The target was a bacterial CoA-binding domain-containing protein.

Target sequence: MENLVEDFLKQKRFAVAGSFRNESKYAYKILKTLIKKGYEVFPVNPRMSEVEGKACYKTISDIPYSVDVVNIVTPPLITEGILKECLQKGIKRVWLQPGAESEAAIKFCHDNDIKVIYSMCVMLESLKEERHL

Starting nanobody (VHH), numbered sequentially along the chain: EVKLVESGGGLVQPGGSLRLSCAASGSSFTFLIMGWYRQTPGKQRDLVADIFSTGLITYGDSVKGRFTISRDNTKNTVYLQMNSLKPEDTAVYYCYGILDYEAVYWGQGTQVTVSS

In silico complex, binder last:
């Protein structure tokens, strides 16, 4: 809920798993937004080596640093595969973007004590938190 | 064009065994994940088993201990050894593969029928 969103957005190291083929892709937009917000961001895609001047890792497991939050922007069956890697790496926080979630993915997170946010856009929520009125 | 082609299905008696194979063609890249789903009429596809290129394996609860998945990364081929088959294992078995984060690839399916 809001406390969970606050917990995730106060973290420092984010992975973004998705397509970065062009700037119209939601994973690409999320990547750029999180970089602009000052997070340390690790793009993840099995077919790319670089995006936005950052090394792009083939899998979650290939990231040589600790990761606080994994943002997943993939079709649901691919999400379910990525979550198995997240568990193996000891990831405790995952954010399933709209369209990436499934009942199986959410259940997997709950069964393995992984905090999960779903049906909410990280890009929009990060902008709300830094709103200046 | 990336294609997945299943083989090895058929009719078998309860307690029997079958070995399924699925070969990918049309890509020189190793699939990140290969595996099997199965479907009975009117139901959703259920995960049977899958295996990462790194060797990480998942089995569906109903097949644990009876089925064994393996793969050959150099051939982009996945195998499913099905032992102690039950009538409840009767289904169309679909090979699936994940090459990138854009799409899931599916085979055409192979029928497995377990009946006396």
């Amino acid at each position: 809920m809001e406390n969970l969103v606050e917990d995730f957005l106060k973290q420092k190291r984010f992975a973004v798993a998705g397509s970065f083929r062009n700037e119209s892709k939601y994973a690409y937009k999320i990547l750029k937004t999180l970089i602009k917000k000052g997070y340390e961001v690790f793009p993840v895609n099995p077919r790319m080596s670089e995006v936005e001047g950052k090394a792009c890792y083939k899998t979650i497991s290939d990231i040589p640093y600790s990761v606080d939050v994994v943002n997943i922007v993939t079709p649901p069956l691919i999400t379910e595969g990525i979550l198995k890697e997240c568990l193996q790496k000891g990831i405790k926080r995952v954010w399933l973007q709209p369209g990436a979630e499934s009942e199986a993915a959410i259940k997997f997170c709950h069964d393995n004590d992984i905090k999960v946010i779903y049906s909410m856009c990280v890009m929009l929520e990060s902008l709300k938190e830094e709103r200046h009125l | 064009e990336v294609k997945l082609v299943e083989s090895g299905g058929g009719l078998v008696q309860p307690g029997g065994s079958l070995r399924l194979s699925c070969a990918a063609s049309g890509s020189s890249f190793t699939f990140l994940i290969m595996g099997w789903y199965r479907q009975t009429p009117g139901k959703q596809r259920d995960l049977v088993a899958d295996i990462f290129s790194t060797g990480l394996i998942t089995y569906g609860d109903s097949v644990k201990g009876r089925f064994t998945i393996s793969r050959d990364n150099t051939k982009n081929t996945v195998y499913l050894q099905m032992n102690s088959l039950k009538p409840e294992d009767t289904a169309v078995y679909y090979c699936y593969g994940i090459l990138d984060y854009e799409a899931v690839y599916w085979g055409q399916g192979t029928q497995v029928t377990v009946s006396s």

All the structures and binding effects described here were computed, and none was measured.

## Design 1: F52->H + T58->Y

This pair of mutations in the nanobody's CDR2 was predicted to stabilize the complex. F52 had rested against G81, K84 and E85 on a target helix. H52 kept G81 and E85, lost K84, and formed a hydrogen bond to E85. Y58 touched the target's K84 as threonine had, but offered a broader surface to the lysine's long carbon chain. The binder's L56 also reached E85. Neither mutation could be credited alone, and both were carried forward in the new parent sequence.

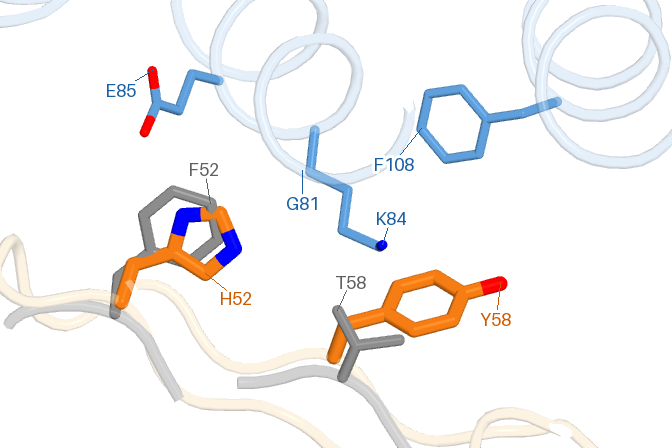
F52->H + T58->Y beside target G81, K84, E85 and F108, with old side chains in gray, new ones in orange and target residues in blue. Each close-up shows one of several predicted models, with close polar atoms joined by dashes; some don't hold up in repeat predictions, and the text doesn't count them.

## Design 2: H52->L + E102->Y

The design ranked far lower than the parent sequence. In CDR3, E102 had formed salt bridges with the target's R21 and K25 and a hydrogen bond to S19. Tyrosine kept that hydrogen bond and lay against S19 and R21, but had no charge to sustain the salt bridges. L52 still touched the target's E85, though it lost the hydrogen bond there and the contact with G81. Either change could have been costly.

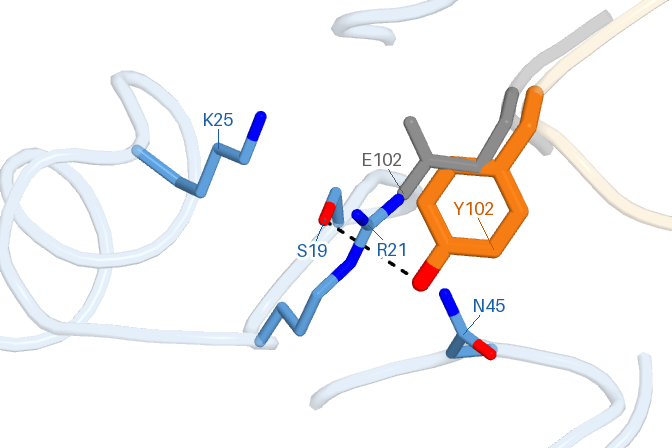
E102->Y with target S19, R21, K25 and N45.

## Design 3: D100->N + Y101->D

These neighboring CDR3 mutations were predicted to be highly damaging, and the nanobody could no longer be placed reliably. D100 had formed a salt bridge with the target's R47, which neutral asparagine could not reproduce. Y101 had occupied a largely nonpolar pocket lined by target A17, G18, V44, N45, P46, T74, I78 and I82. An aspartate there would probably leave space unfilled and bury a charge.

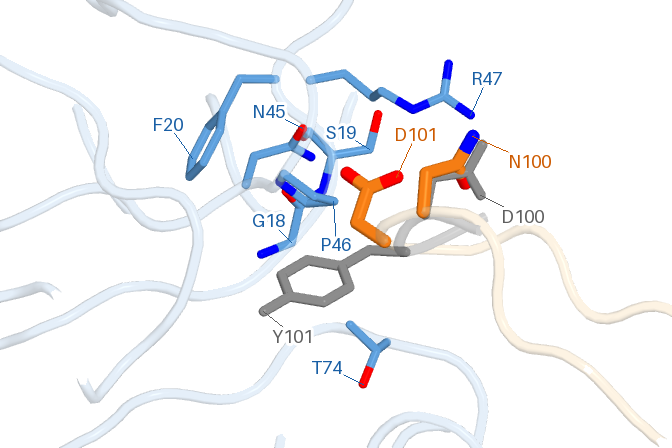
D100->N + Y101->D laid onto the earlier design's pose, with target G18, S19, F20, N45, P46, R47 and T74.

## Design 4: Y58->S

On its own, Y58->S was expected to hurt binding. Serine still touched the target's K84 and even gained a hydrogen bond to it, but the binder's H52 lost contact with target G81, and its L56 with target E85. The result suggested that a broad ring beside this lysine was worth more than an exposed hydrogen bond, which must compete with water.

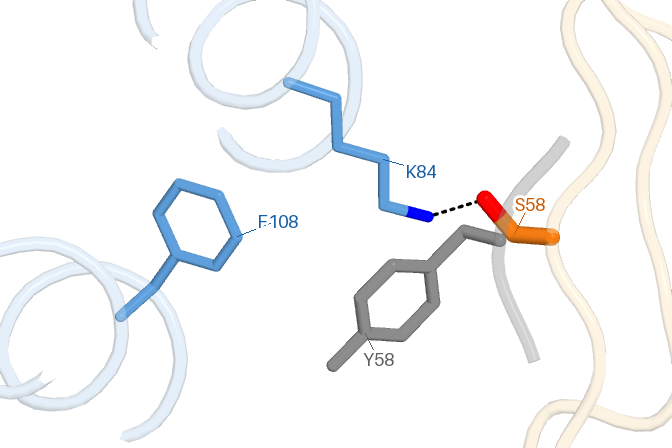
Y58->S with target K84 and F108.

## Design 5: Y58->R + E102->R

A large destabilization of the complex was predicted for this combination, and no dependable binding arrangement emerged. Y58 had lain beside the target's K84, while E102 had paired with its R21 and K25. Both arginines therefore brought positive charge toward positive charge. Repulsion was a plausible cause, although the two sites' shares could not be separated.

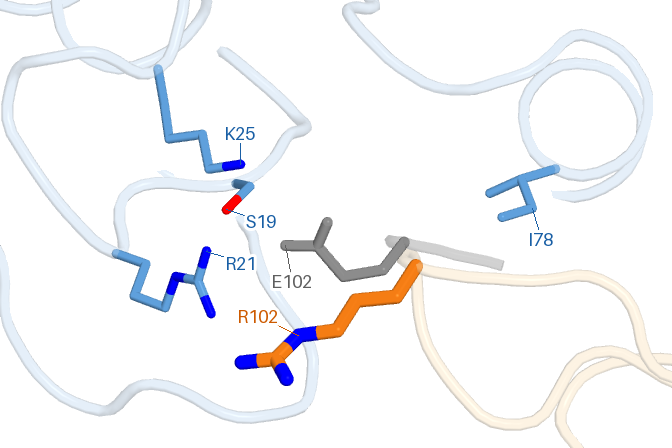
E102->R with target S19, R21, K25 and I78.

## Design 6: Y101->H

With histidine at CDR3 position 101, the design ranked lower. The smaller ring stayed in the target's pocket and formed hydrogen bonds to the backbone of G18 and V44, but it lost tyrosine's contacts with N45 and I78. The binder's H52 and L56 also lost contacts along the target helix. Filling this pocket apparently mattered more than adding polar bonds within it.

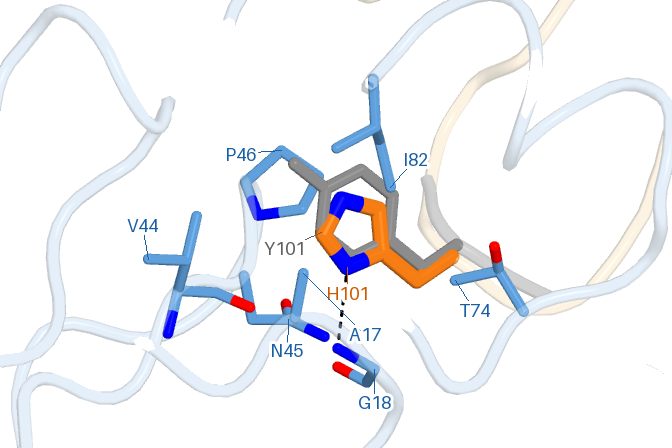
Y101->H among target A17, G18, V44, N45, P46, T74 and I82.

## Design 7: Y58->E + E102->I

The two mutations were expected to hurt badly, and the model could not settle on a position for the nanobody. Isoleucine could supply neither E102's salt bridges to target R21 and K25 nor its hydrogen bond to S19. E58 might in principle have paired with the target's K84, but it gave up the tyrosine ring. Any benefit from that charge was too little to rescue the combination.

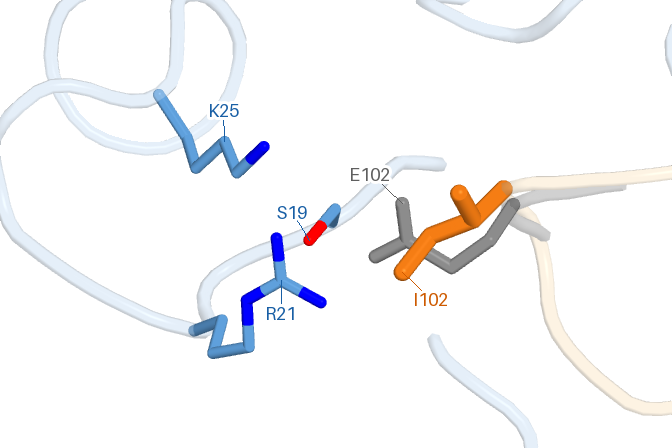
E102->I with target S19, R21 and K25.

## Design 8: L56->F + D100->S

Together these mutations were predicted to destabilize the complex. In CDR2, L56 had touched the target's K84 and E85, whereas F56 touched K84 and Q88. S100 only grazed target P46, R47 and I78, and the salt bridge to R47 was gone. Elsewhere the binder gained hydrogen bonds from Y37 to target E80 and from the L99 backbone to target R47, while its H52 lost target G81. The missing salt bridge may have outweighed the gains, but the phenylalanine could also have contributed.

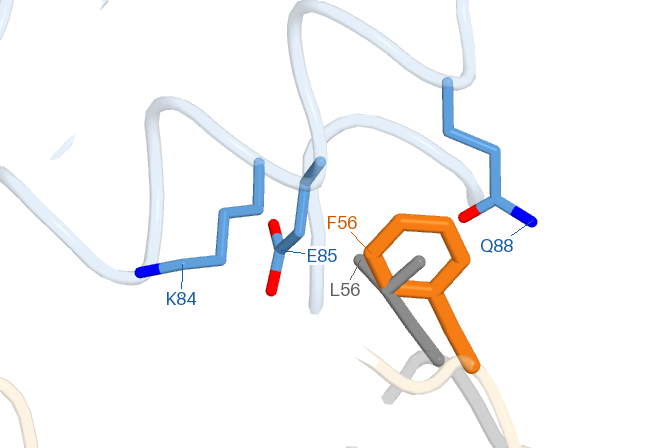
L56->F with target K84, E85 and Q88.

## Design 9: D50->Y + H52->R

This CDR2 variant ranked far below the parent sequence, with its placement on the target uncertain. Tyrosine removed the salt bridge between D50 and the target's K84. Arginine might have paired with the target's E85, but it replaced the compact ring at G81 with a long, positive side chain near that same lysine. Lost charge pairing and crowding were both possible explanations.

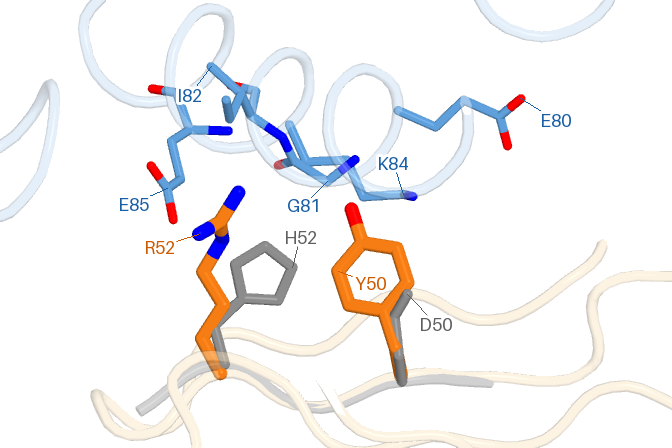
D50->Y + H52->R laid onto the earlier design's pose, with target E80, G81, I82, K84 and E85.

## Design 10: I98->E

This single CDR3 mutation was predicted to be severely damaging, and it left no trustworthy model of the complex. I98 had made a hydrophobic contact with the target's I78. A glutamate there would likely have to shed water against a nonpolar surface that offered nothing to balance its charge.

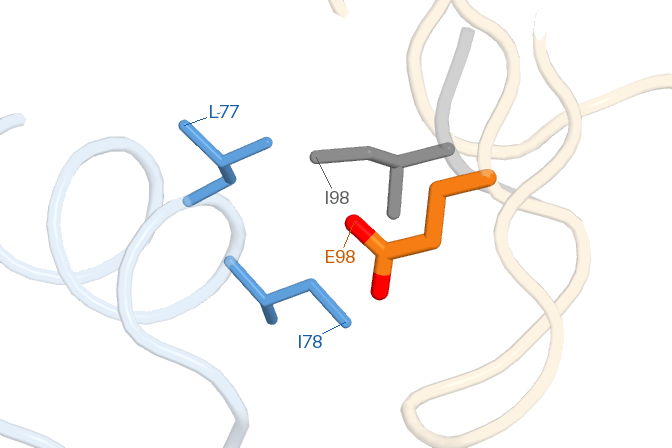
I98->E with target L77 and I78.

## Design 11: H52->F

Restoring phenylalanine at position 52 was predicted to be advantageous. The hydrogen bond to the target's E85 disappeared, as did the contact between binder L56 and that glutamate, but F52 regained target K84 while keeping G81 and E85. Glycine has no side chain, so G81 probably left a flat patch of helix that suited a nonpolar ring. The result also pointed to T58->Y as the source of the gain in design 1. This became the parent sequence, with F52 and Y58.

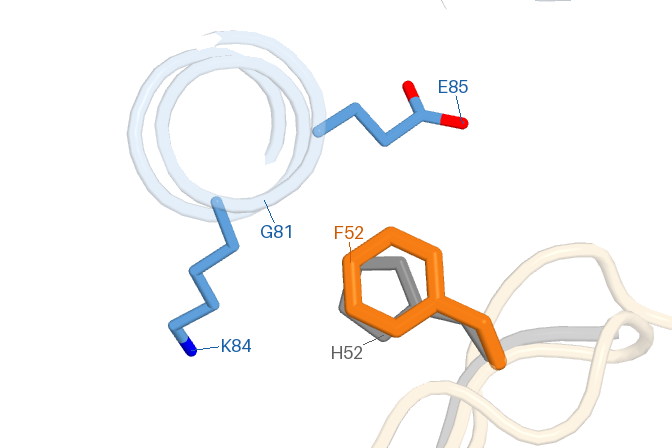
H52->F with target G81, K84 and E85.

## Design 12: L32->W

Tryptophan at this CDR1 position was predicted to be tolerated, with essentially no change in rank. L32 had touched the target's P46. W32 instead reached target I78, G81, I82 and E85, with a hydrogen bond to E85. The contacts did not explain why this wider reach brought no gain, and the parent sequence kept leucine.

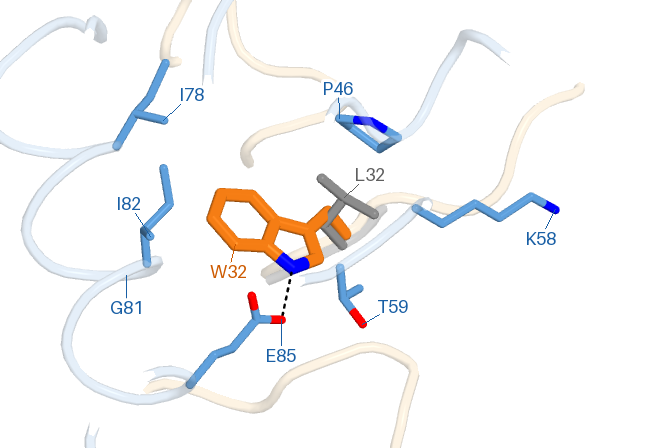
L32->W with target P46, K58, T59, I78, G81, I82 and E85.

## Design 13: L32->E + D100->Y

The combination was expected to hurt greatly, and the predicted complex became unreliable. Glutamate put a charge where L32 had met the target's nonpolar P46. Tyrosine replaced the small, acidic D100 beside the target's R47 with a bulky, neutral ring. Either mismatch could have been responsible.

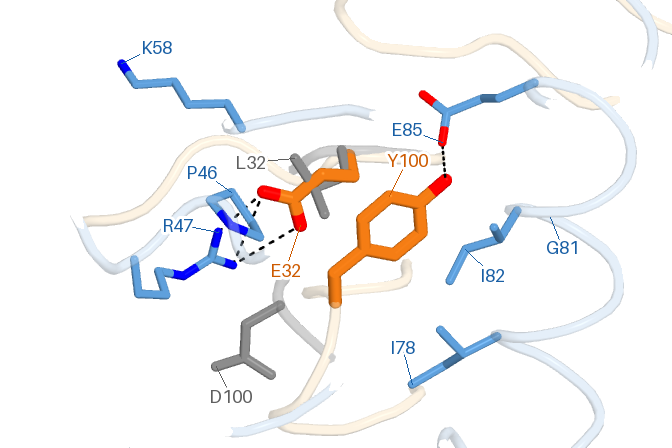
L32->E + D100->Y with target P46, R47, K58, I78, G81, I82 and E85.

## Design 14: F52->V

Valine at position 52 was predicted to destabilize the complex sharply, and no convincing binding mode remained. Although hydrophobic, valine is short and branched, and probably could not cover target G81, K84 and E85 as phenylalanine had. Since histidine had held the interface together here, a flat ring seemed to matter more than hydrophobicity alone.

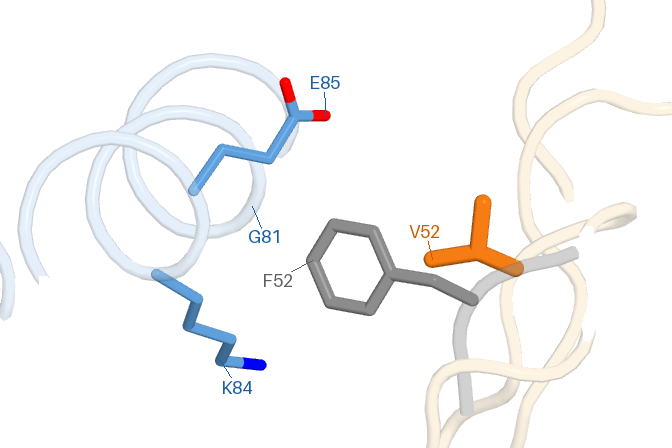
F52->V with target G81, K84 and E85.

## Design 15: F52->D + A103->Y

This design ranked much lower, and its orientation on the target was unresolved. Aspartate removed the ring from target G81 and brought negative charge near target E85. In CDR3, A103 had only brushed the target's I78, and it was unclear whether tyrosine could fit there. Given the valine result, losing F52 may have been enough to account for the drop.

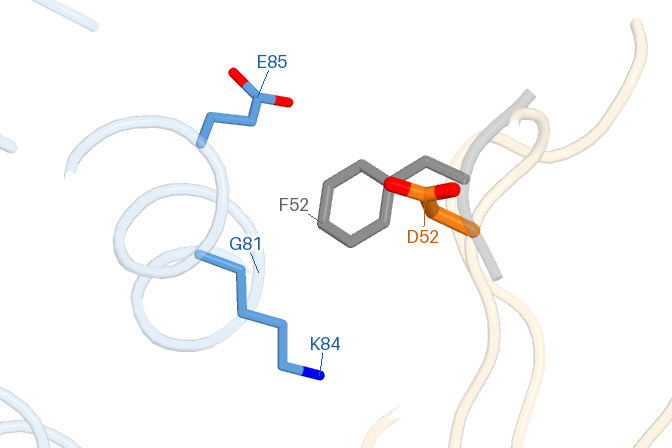
F52->D with target G81, K84 and E85.

## The final design

Design 11 was the best overall. It differed from the start only by T58->Y, yet ranked far higher and had a confidently predicted interface. In this model, Y58 touched the target's F108 as well as K84.

Final sequence: EVKLVESGGGLVQPGGSLRLSCAASGSSFTFLIMGWYRQTPGKQRDLVADIFSTGLIYYGDSVKGRFTISRDNTKNTVYLQMNSLKPEDTAVYYCYGILDYEAVYWGQGTQVTVSS

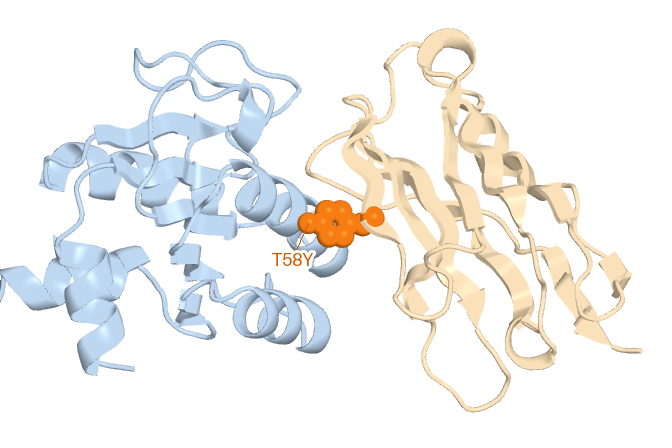
The whole final complex, with the target in pale blue, the binder in pale orange and the side chain that differs from the start as orange spheres.

## What this target wanted from a binder

The predictions favored large aromatic side chains at three binder positions: Y101 in the pocket between the target's V44 and I82, F52 over its helix at G81, and Y58 beside its K84 and F108. They also favored a hydrophobic I98 against target I78. Binder Y37, V104 and W106 covered the adjacent target L77, but were never varied.

Around this core, the preferred designs kept acidic binder residues facing basic target residues: D50 at K84, D100 at R47, and E102 near R21 and K25. That evidence was less direct, since each was changed only alongside another mutation. Binder position 32 accepted either leucine or tryptophan.

The predictions argued against shrinking the aromatic residues, placing charge on nonpolar surfaces, and removing or reversing the acidic partners. They also disfavored trading broad contact for a hydrogen bond: at binder positions 52, 58 and 101, the larger ring ranked higher than the smaller residue that made one.